Shaping a minibinder against Peptidase E

The target is Peptidase E from the Microgenomates group, and the sequence used here may be one domain of the protein. The binder is an 88-residue minibinder.

Target sequence: MGILALIGSGEFTPAGNEVDKFLISQTKNPKIAILPTAAGLEPDFQKWINDGIAHFKKLGATATGIHLLNRKDAMNNELSNHLTNFNFFYFSGGDPGHLLDTLKGSPAWKVILNKFKSGATLAAASAGAMVIGNSVWARVYAFDKKGEVLPWEPGLNLVNFGLIPHFNEIPHYFNPEQIELVKKNLPKIGKIIGIDENTAYVKIKKSWRILGAGSIHNARTTL

Starting binder sequence: MTVFLRISSKERKLLEYRLFFSIYLLRAEGYEIKLVRSRSGHESSAVRLSPDGKSYYVIAEVREEDAERIISEARKNKFEVEEVPSPE

Structure prediction before any mutation:
């Protein structure tokens, strides 16, 4: 298996330089794919690609933007074959529900997963990190017929825990009533990890390392 | 009769997290709030980018009698809010 980086935020900014330099150093002849998939429905998804290419160029690496934007793209065999040319896959942030629906069970995800299992680097920021978990609160913008928030659901299951990115900024993004709702909606069992902004939780073989500005938290006790 | 409210922030994630959860809570109290999608064929999200590229916004269609309460709640949560004549 390659290196897995779960990133709380800061993708393509100077705050991510330490993490990204490390990932580059651990990837033989890095060929980086920028995957703006979580932002695939945004009119300005190209900005994510442009920022990623510029960021990695400043770090001495060449990155390529991949137009994997929706389920149709993820089911396209020519796109999936193109992905085999890369050994470093970087999922930027956006909408975790859209990202999950696009990738789950797709040929594109199967190629990326097989490359990762064969030694490729996989980096996933914000929404990207969320879907890597065994569970994910993917539908943060949706409600059921009774007006209740939707539960966490199975993720892509690369790790045996769920994730909450932007963790130290939760009070900025949620008011106190909403924080109580987030707490109430946590899965009843299982480990949930909070990852601060500008921070990466990096798995190398069987060991985890924390890189960047912040910390990793047990979300159940720290929210 | 309904009115359209433009609710905006410089931070997209503030709209995607704080506002949408506020709408959930208001809906649970019985308020009818419809987020009007863009007519663009490339957008399926309710969140739009302002023409000057400096802020993000949603258009909410609400009953006229509910507008004051919804405006107050949005402003309490640090959003800019204005009534607009159309959903575009």
């Amino acid at each position: 298996m390659g290196i897995l980086a779960l990133i709380g935020s800061g993708e393509f900014t100077p705050a991510g330089n330490e993490v990204d330099k490390f990932l580059i150093s651990q990837t033989k002849n890095p060929k980086i794919a920028i995957l703006p998939t979580a932002a695939g429905l945004e009119p300005d998804f190209q900005k994510w690609i442009n920022d990623g290419i510029a960021h990695f160029k400043k770090l001495g690496a060449t990155a390529t933007g991949i137009h994997l934007l929706n389920r149709k793209d993820a089911m396209n065999n020519e796109l999936s074959n193109h992905l085999t040319n890369f050994n470093f896959f970087y999922f930027s942030g956006g909408d975790p529900g859209h990202l999950l629906d696009t990738l789950k069970g797709s040929p594109a995800w199967k190629v990326i997963l097989n490359k990762f299992k064969s030694g490729a680097t996989l980096a996933a920021a914000s929404a990207g990190a969320m879907v890597i978990g065994n569970s994910v609160w993917a539908r943060v913008y949706a409600f059921d017929k009774k007006g209740e928030v939707l539960p966490w659901e199975p993720g892509l299951n690369l790790v045996n825990f769920g994730l909450i990115p932007h963790f130290n900024e939760i009070p900025h993004y949620f008011n106190p009533e909403q924080i109580e709702l987030v707490k109430k909606n946590l899965p009843k069992i299982g480990k949930i990890i909070g990852i601060d902004e500008n921070t990466a939780y990096v798995k190398i073989k069987k060991s985890w390392r924390i890189l960047g500005a912040g910390s990793i938290h047990n979300a159940r006790t720290t929210l | 009769m309904t009115v359209f409210l433009r609710i905006s922030s410089k931070e997209r994630k503030l709209l995607e997290y704080r506002l949408f959860f506020s709408i959930y809570l208001l809906r649970a109290e019985g308020y009818e709030i419809k987020l009007v999608r863009s007519r663009s064929g490339h957008e399926s999200s309710a969140v739009r980018l302002s023409p000057d590229g400096k802020s993000y916004y949603v258009i909410a269609e609400v009953r006229e009698e509910d507008a004051e309460r919804i405006i107050s709640e949005a402003r309490k949560n640090k959003f800019e809010v204005e009534e607009v004549p159309s959903p575009e």

The site on the target combines helices and loops. It includes aromatic residues such as W137, Y141, F143, Y173 and F174, aliphatic ones such as L41 and L181, and polar ones such as D95, D101, H172 and Q178. All structures and binding effects below are computed, and none is measured. Each round mutates the parent sequence, the best design so far, and is compared with it. The first parent is the starting binder, which has no reliably modelled position on the target.

Under Y17F+R18E, the first round, the interface is predicted to become weaker. Both mutations lie in the binder's first helix, one removing a hydroxyl and the other reversing a charge. Neither parent nor variant docks reliably, so contacts cannot explain the loss, and the pair is dropped.

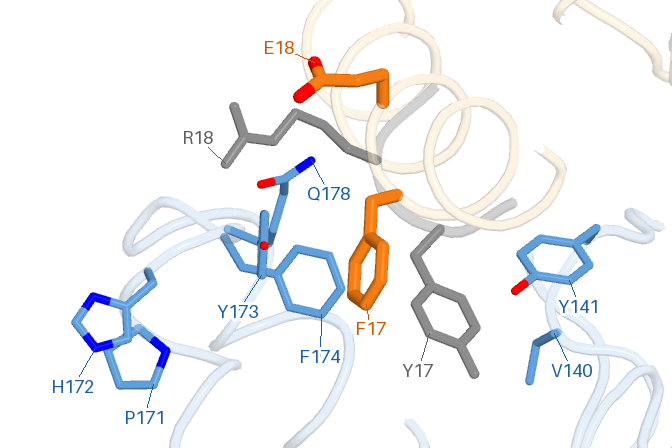
Y17F+R18E near target residues Y141, H172, Y173, F174 and Q178, with old side chains in gray, new ones in orange and the target's residues in blue. Throughout, dashed lines are the polar contacts of just the one model drawn; a bond that most other predictions lack is treated as absent in the text.

R27Q may leave the binder about as potent as the parent sequence, by prediction. The mutation removes a positive charge further along the same helix. Q27 makes no consistent contact with the target, which fits the lack of effect, and R27 stays.

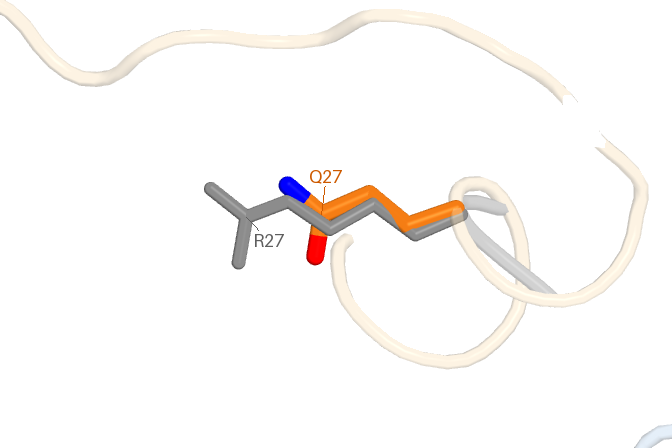
R27Q, with the old binder laid onto the new pose and no target residue close enough to be drawn.

Think of L14K as a neutral mutation for predicted binding. It trades a hydrophobic side chain in the first helix for a flexible, charged one. The binder's placement remains uncertain, so this says little about what a formed interface would tolerate. The parent is unchanged.

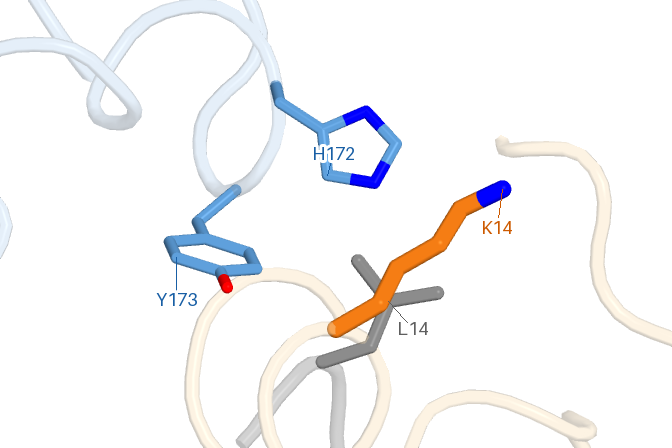
L14K near target residues H172 and Y173.

With R12E+L14K, computed binding deteriorates. Since L14K alone is about neutral, the loss probably comes from the charge reversal at helix position 12, alone or in combination with the lysine. There are no dependable contacts to show how, and both mutations are discarded.

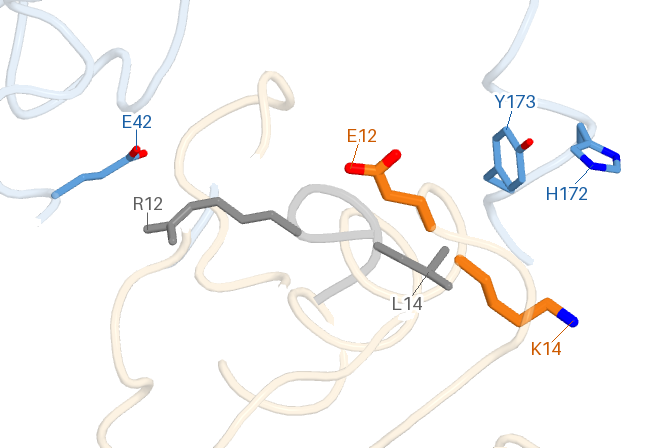
R12E+L14K near target residues E42, H172 and Y173.

Under L14V+E16P, the modelled interface becomes neither clearly stronger nor weaker. Valine and especially proline are generally poor helix formers, but a binder that has yet to find a definite position may have little to lose. The parent sequence is retained.

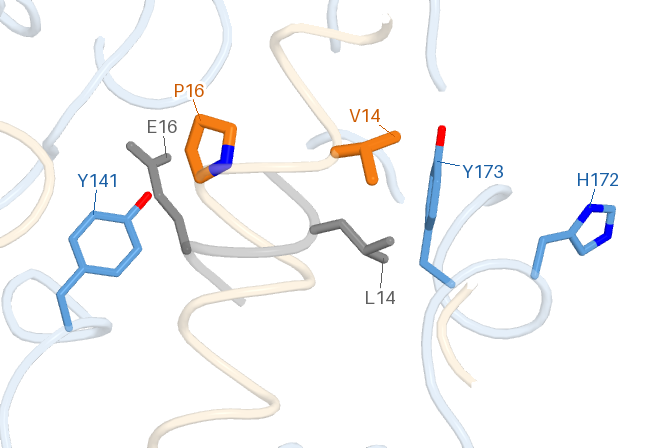
L14V+E16P near target residues Y141, H172 and Y173.

Y17E+L49A is expected to make the binder less potent than its parent. An aromatic ring in the first helix becomes an acid, and a loop leucine is cut back to alanine. Both remove hydrophobic surface, but with the docking unresolved neither can be singled out, and neither is kept.

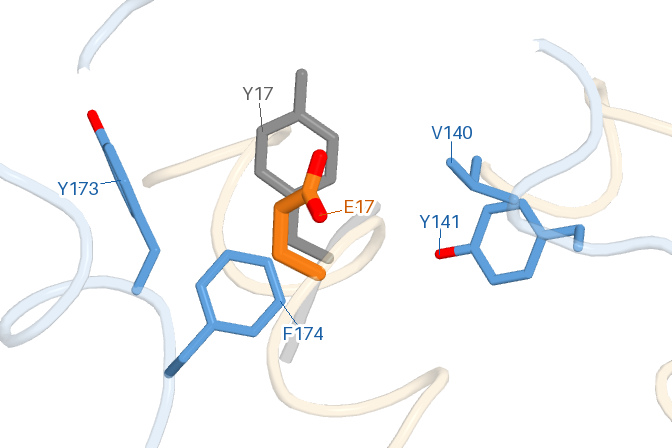
Y17E near target residues V140, Y141, Y173 and F174.

R12H+R18T counts as a downgrade to predicted binding. Two long, positive side chains in the first helix give way to shorter, largely uncharged ones. Contacts again offer no explanation, although each round that has replaced R12 or R18 has fared worse. Both arginines remain.

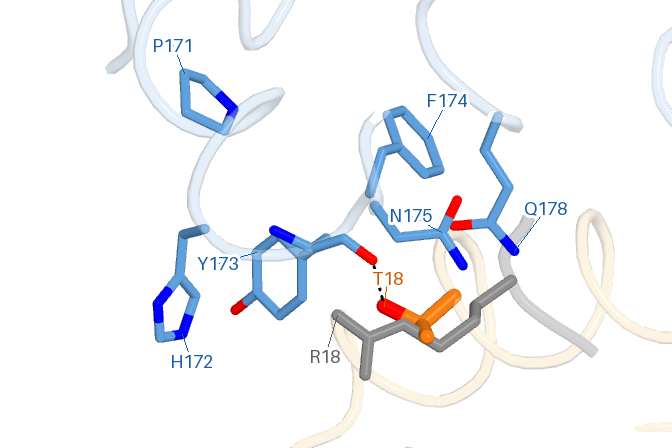
R18T near target residues H172, Y173, F174, N175 and Q178.

For E16D+Y17L, computed binding stays about level with the parent. The acid at helix position 16 is shortened, while its neighbor loses the ring but stays hydrophobic. The binder is still not reliably placed, and the starting sequence remains the parent.

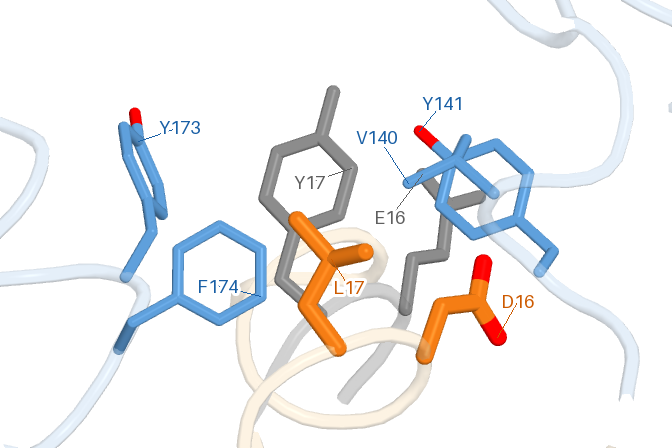
E16D+Y17L near target residues V140, Y141, Y173 and F174.

Under F21M, the interface is predicted to become stronger. The binder now takes up a defined position, with M21 of its first helix nestled among the target's W137, F143, F174, Q178 and L181. Methionine is hydrophobic like phenylalanine but slender and flexible, so it plausibly adapts to this aromatic-rich pocket more easily than a rigid ring does. F21M enters the parent sequence.

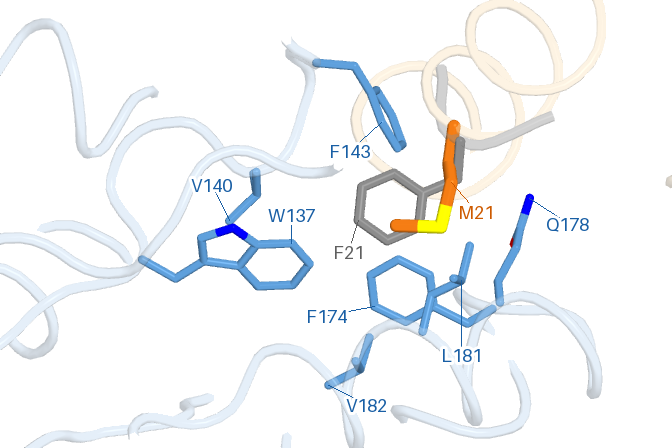
F21M among target residues W137, F143, F174, Q178 and L181.

H42Y may render the binder far more potent, the prediction indicates. In the parent, this loop histidine touches only the target's L41. Tyrosine keeps that contact, extends to D95, G97 and H98, and forms a hydrogen bond with D101, while the binder's S45 also comes to rest against L41. The longer side chain seems well matched to this partly polar patch, offering a ring to lie along the surface and a hydroxyl to reach the carboxylate. H42Y is carried forward.

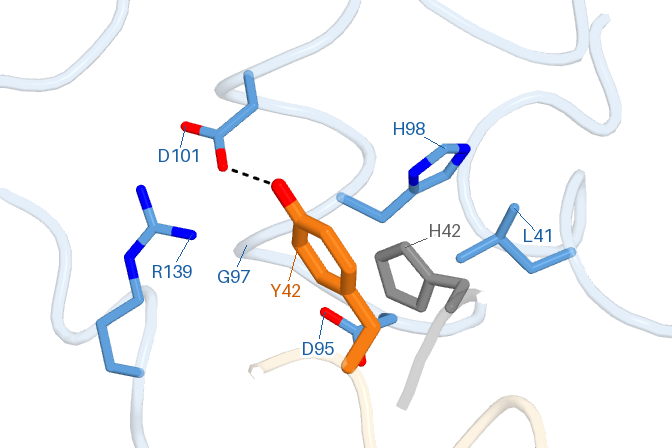
H42Y with target residues L41, D95, G97, H98 and D101, the old binder laid onto the new pose.

Think of L14R+F20R as a large downgrade to modelled binding. In the parent, these helix residues each lean on a target tyrosine, L14 on Y173 and F20 on Y141. With arginine at both positions, the binder loses its defined placement. Putting charges into hydrophobic contacts is a likely cause, though the damage cannot be divided between them. The earlier tolerance of L14K does not clear position 14, because that parent had no settled interface. The pair is rejected.

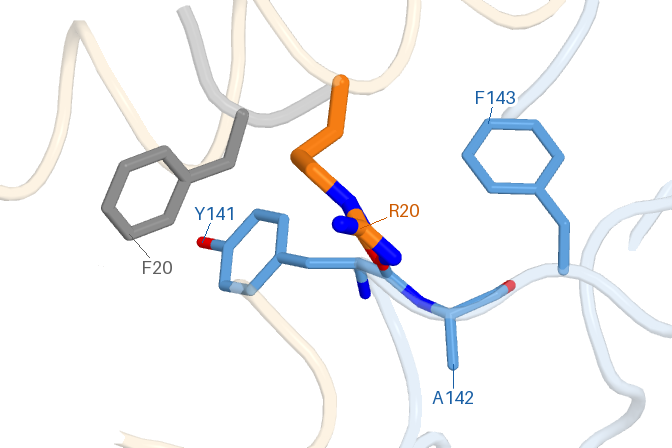
F20R near target residues Y141, A142 and F143.

With Y24G+S44F, predicted binding improves. In the helix, Y24 lies against the target's Y141, A142 and F143, whereas glycine only grazes Y141 and F143. In the loop, S44 gives up a hydrogen bond to the target's D95, and phenylalanine instead rests against D95 and Y141. The binder's A28 also gains a contact with G147. One reading is that the loop takes over the aromatic contact with Y141 while the trimmed helix settles closer, but neither mutation is tested alone. Both join the parent sequence.

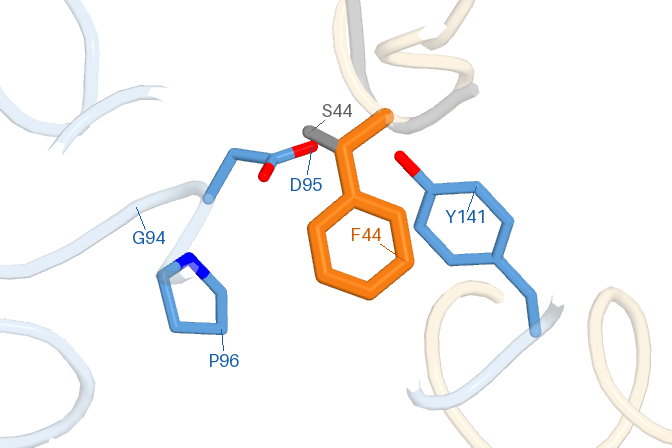
S44F with target residues G94, D95, P96 and Y141.

Under G24I+E43R, the computed interface becomes much weaker. I24 meets the target's F143 and V149, and the loop residue R43 lies against Y141, where E43 only brushed D95. The whole binder shifts, however. Its R27 gains a contact with F143 and its Y42 one with the target's E42, but L25 loses F143 and L181, and R39 loses L41. A branched side chain at position 24 may push the helix out of place, or the charge reversal may redirect the loop. Either way, the new contacts appear not to repay the lost ones, and the parent stands.

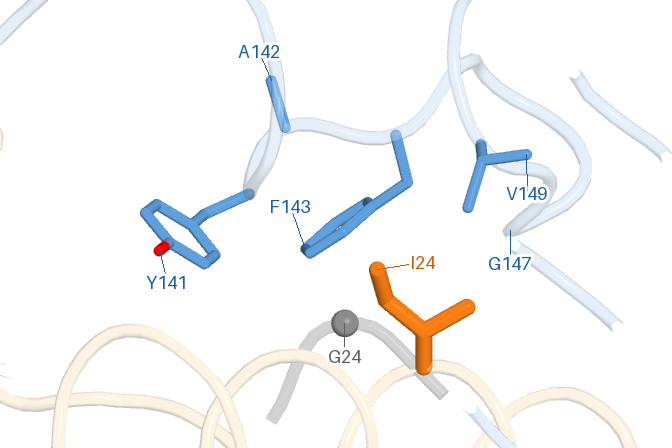
G24I with target residues Y141, F143, G147 and V149.

R18L is predicted to leave the binder far less potent than the parent sequence. From the first helix, the R18 side chain makes a hydrogen bond to the backbone of the target's H172, while its own backbone bonds to the Y173 backbone and to Q178. Leucine cannot supply the side-chain bond, and the binder no longer docks reliably. This single mutation suggests that arginine's long polar reach anchors the helix, consistent with the losses in the rounds containing R18E and R18T. R18 is retained.

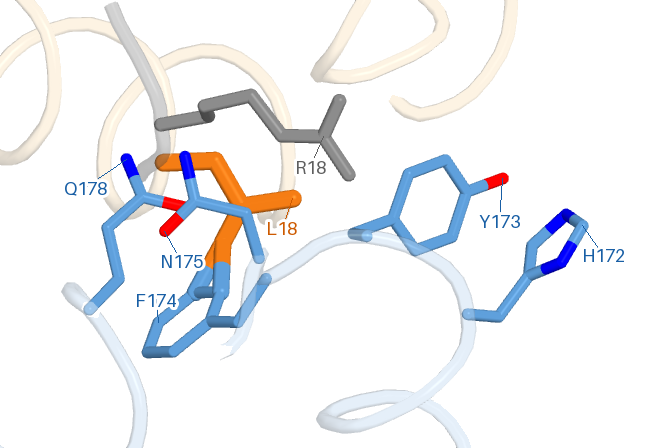
R18L near target residues H172, Y173, F174 and Q178.

S22T+R39V is an upgrade to predicted binding. In the helix, threonine preserves serine's hydrogen bond to the target's Q178, and in the loop, valine preserves arginine's contact with L41. The partners are unchanged, so contacts do not explain the gain. A compact hydrophobic side chain may suit L41 better, or threonine may hold its hydroxyl more steadily. The two mutations are kept together.

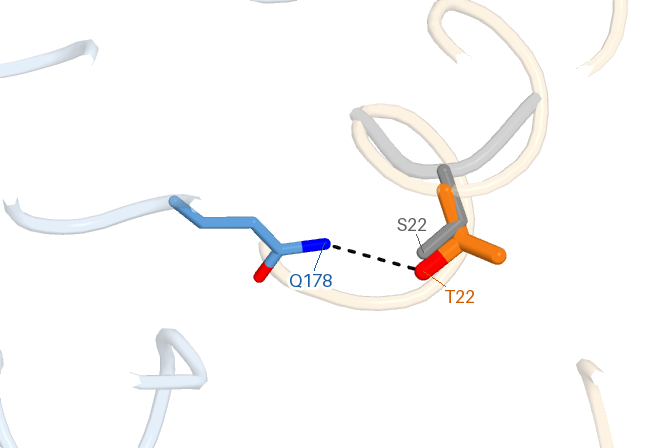
S22T with target residue Q178.

The best design overall carries F21M+S22T+Y24G+R39V+H42Y+S44F. It is predicted to bind far better than the starting binder, and its interface is modelled with confidence.

Final binder sequence: MTVFLRISSKERKLLEYRLFMTIGLLRAEGYEIKLVRSVSGYEFSAVRLSPDGKSYYVIAEVREEDAERIISEARKNKFEVEEVPSPE

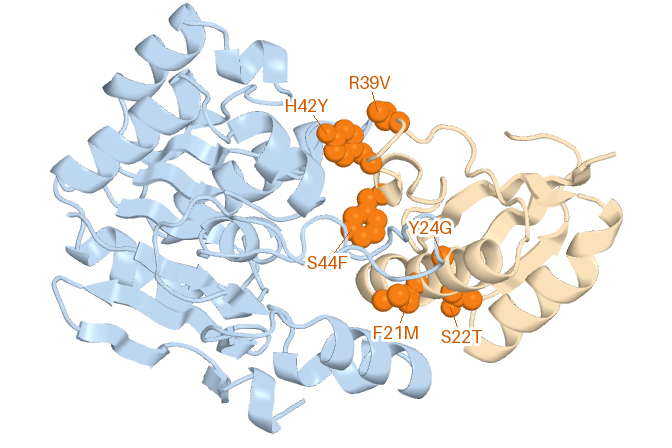
The whole final complex, with the target in pale blue, the binder in pale orange and the side chains that differ from the start as orange spheres.

For this target, the predictions favor a helix and a loop working together. On the binder's helix, the best-supported choices are a flexible hydrophobic residue, M21, in the pocket formed by the target's W137, F143 and F174, and a long hydrogen-bond donor, R18, reaching the H172 backbone. Around them, the final model places hydrophobic side chains against hydrophobic partners: L14 and Y17 on Y173, F20 on Y141, and L25 on F143 and L181. A small hydroxyl-bearing residue at position 22 bonds to Q178, and R12 forms a salt bridge with the target's E42. On the binder's loop, the predictions strongly favor tyrosine at position 42, spanning L41, G97 and H98 to bond with D101. F44 against Y141, glycine at helix position 24 and V39 beside L41 are also favored, though each only as part of a pair.

The predictions argue against replacing R18, and more tentatively R12. They also disfavor arginines at positions 14 and 20 together, and a branched residue at 24 combined with a positive charge at 43. Added contacts appear to be worth little here if they come with a shift that pulls the binder off its existing hydrophobic ones.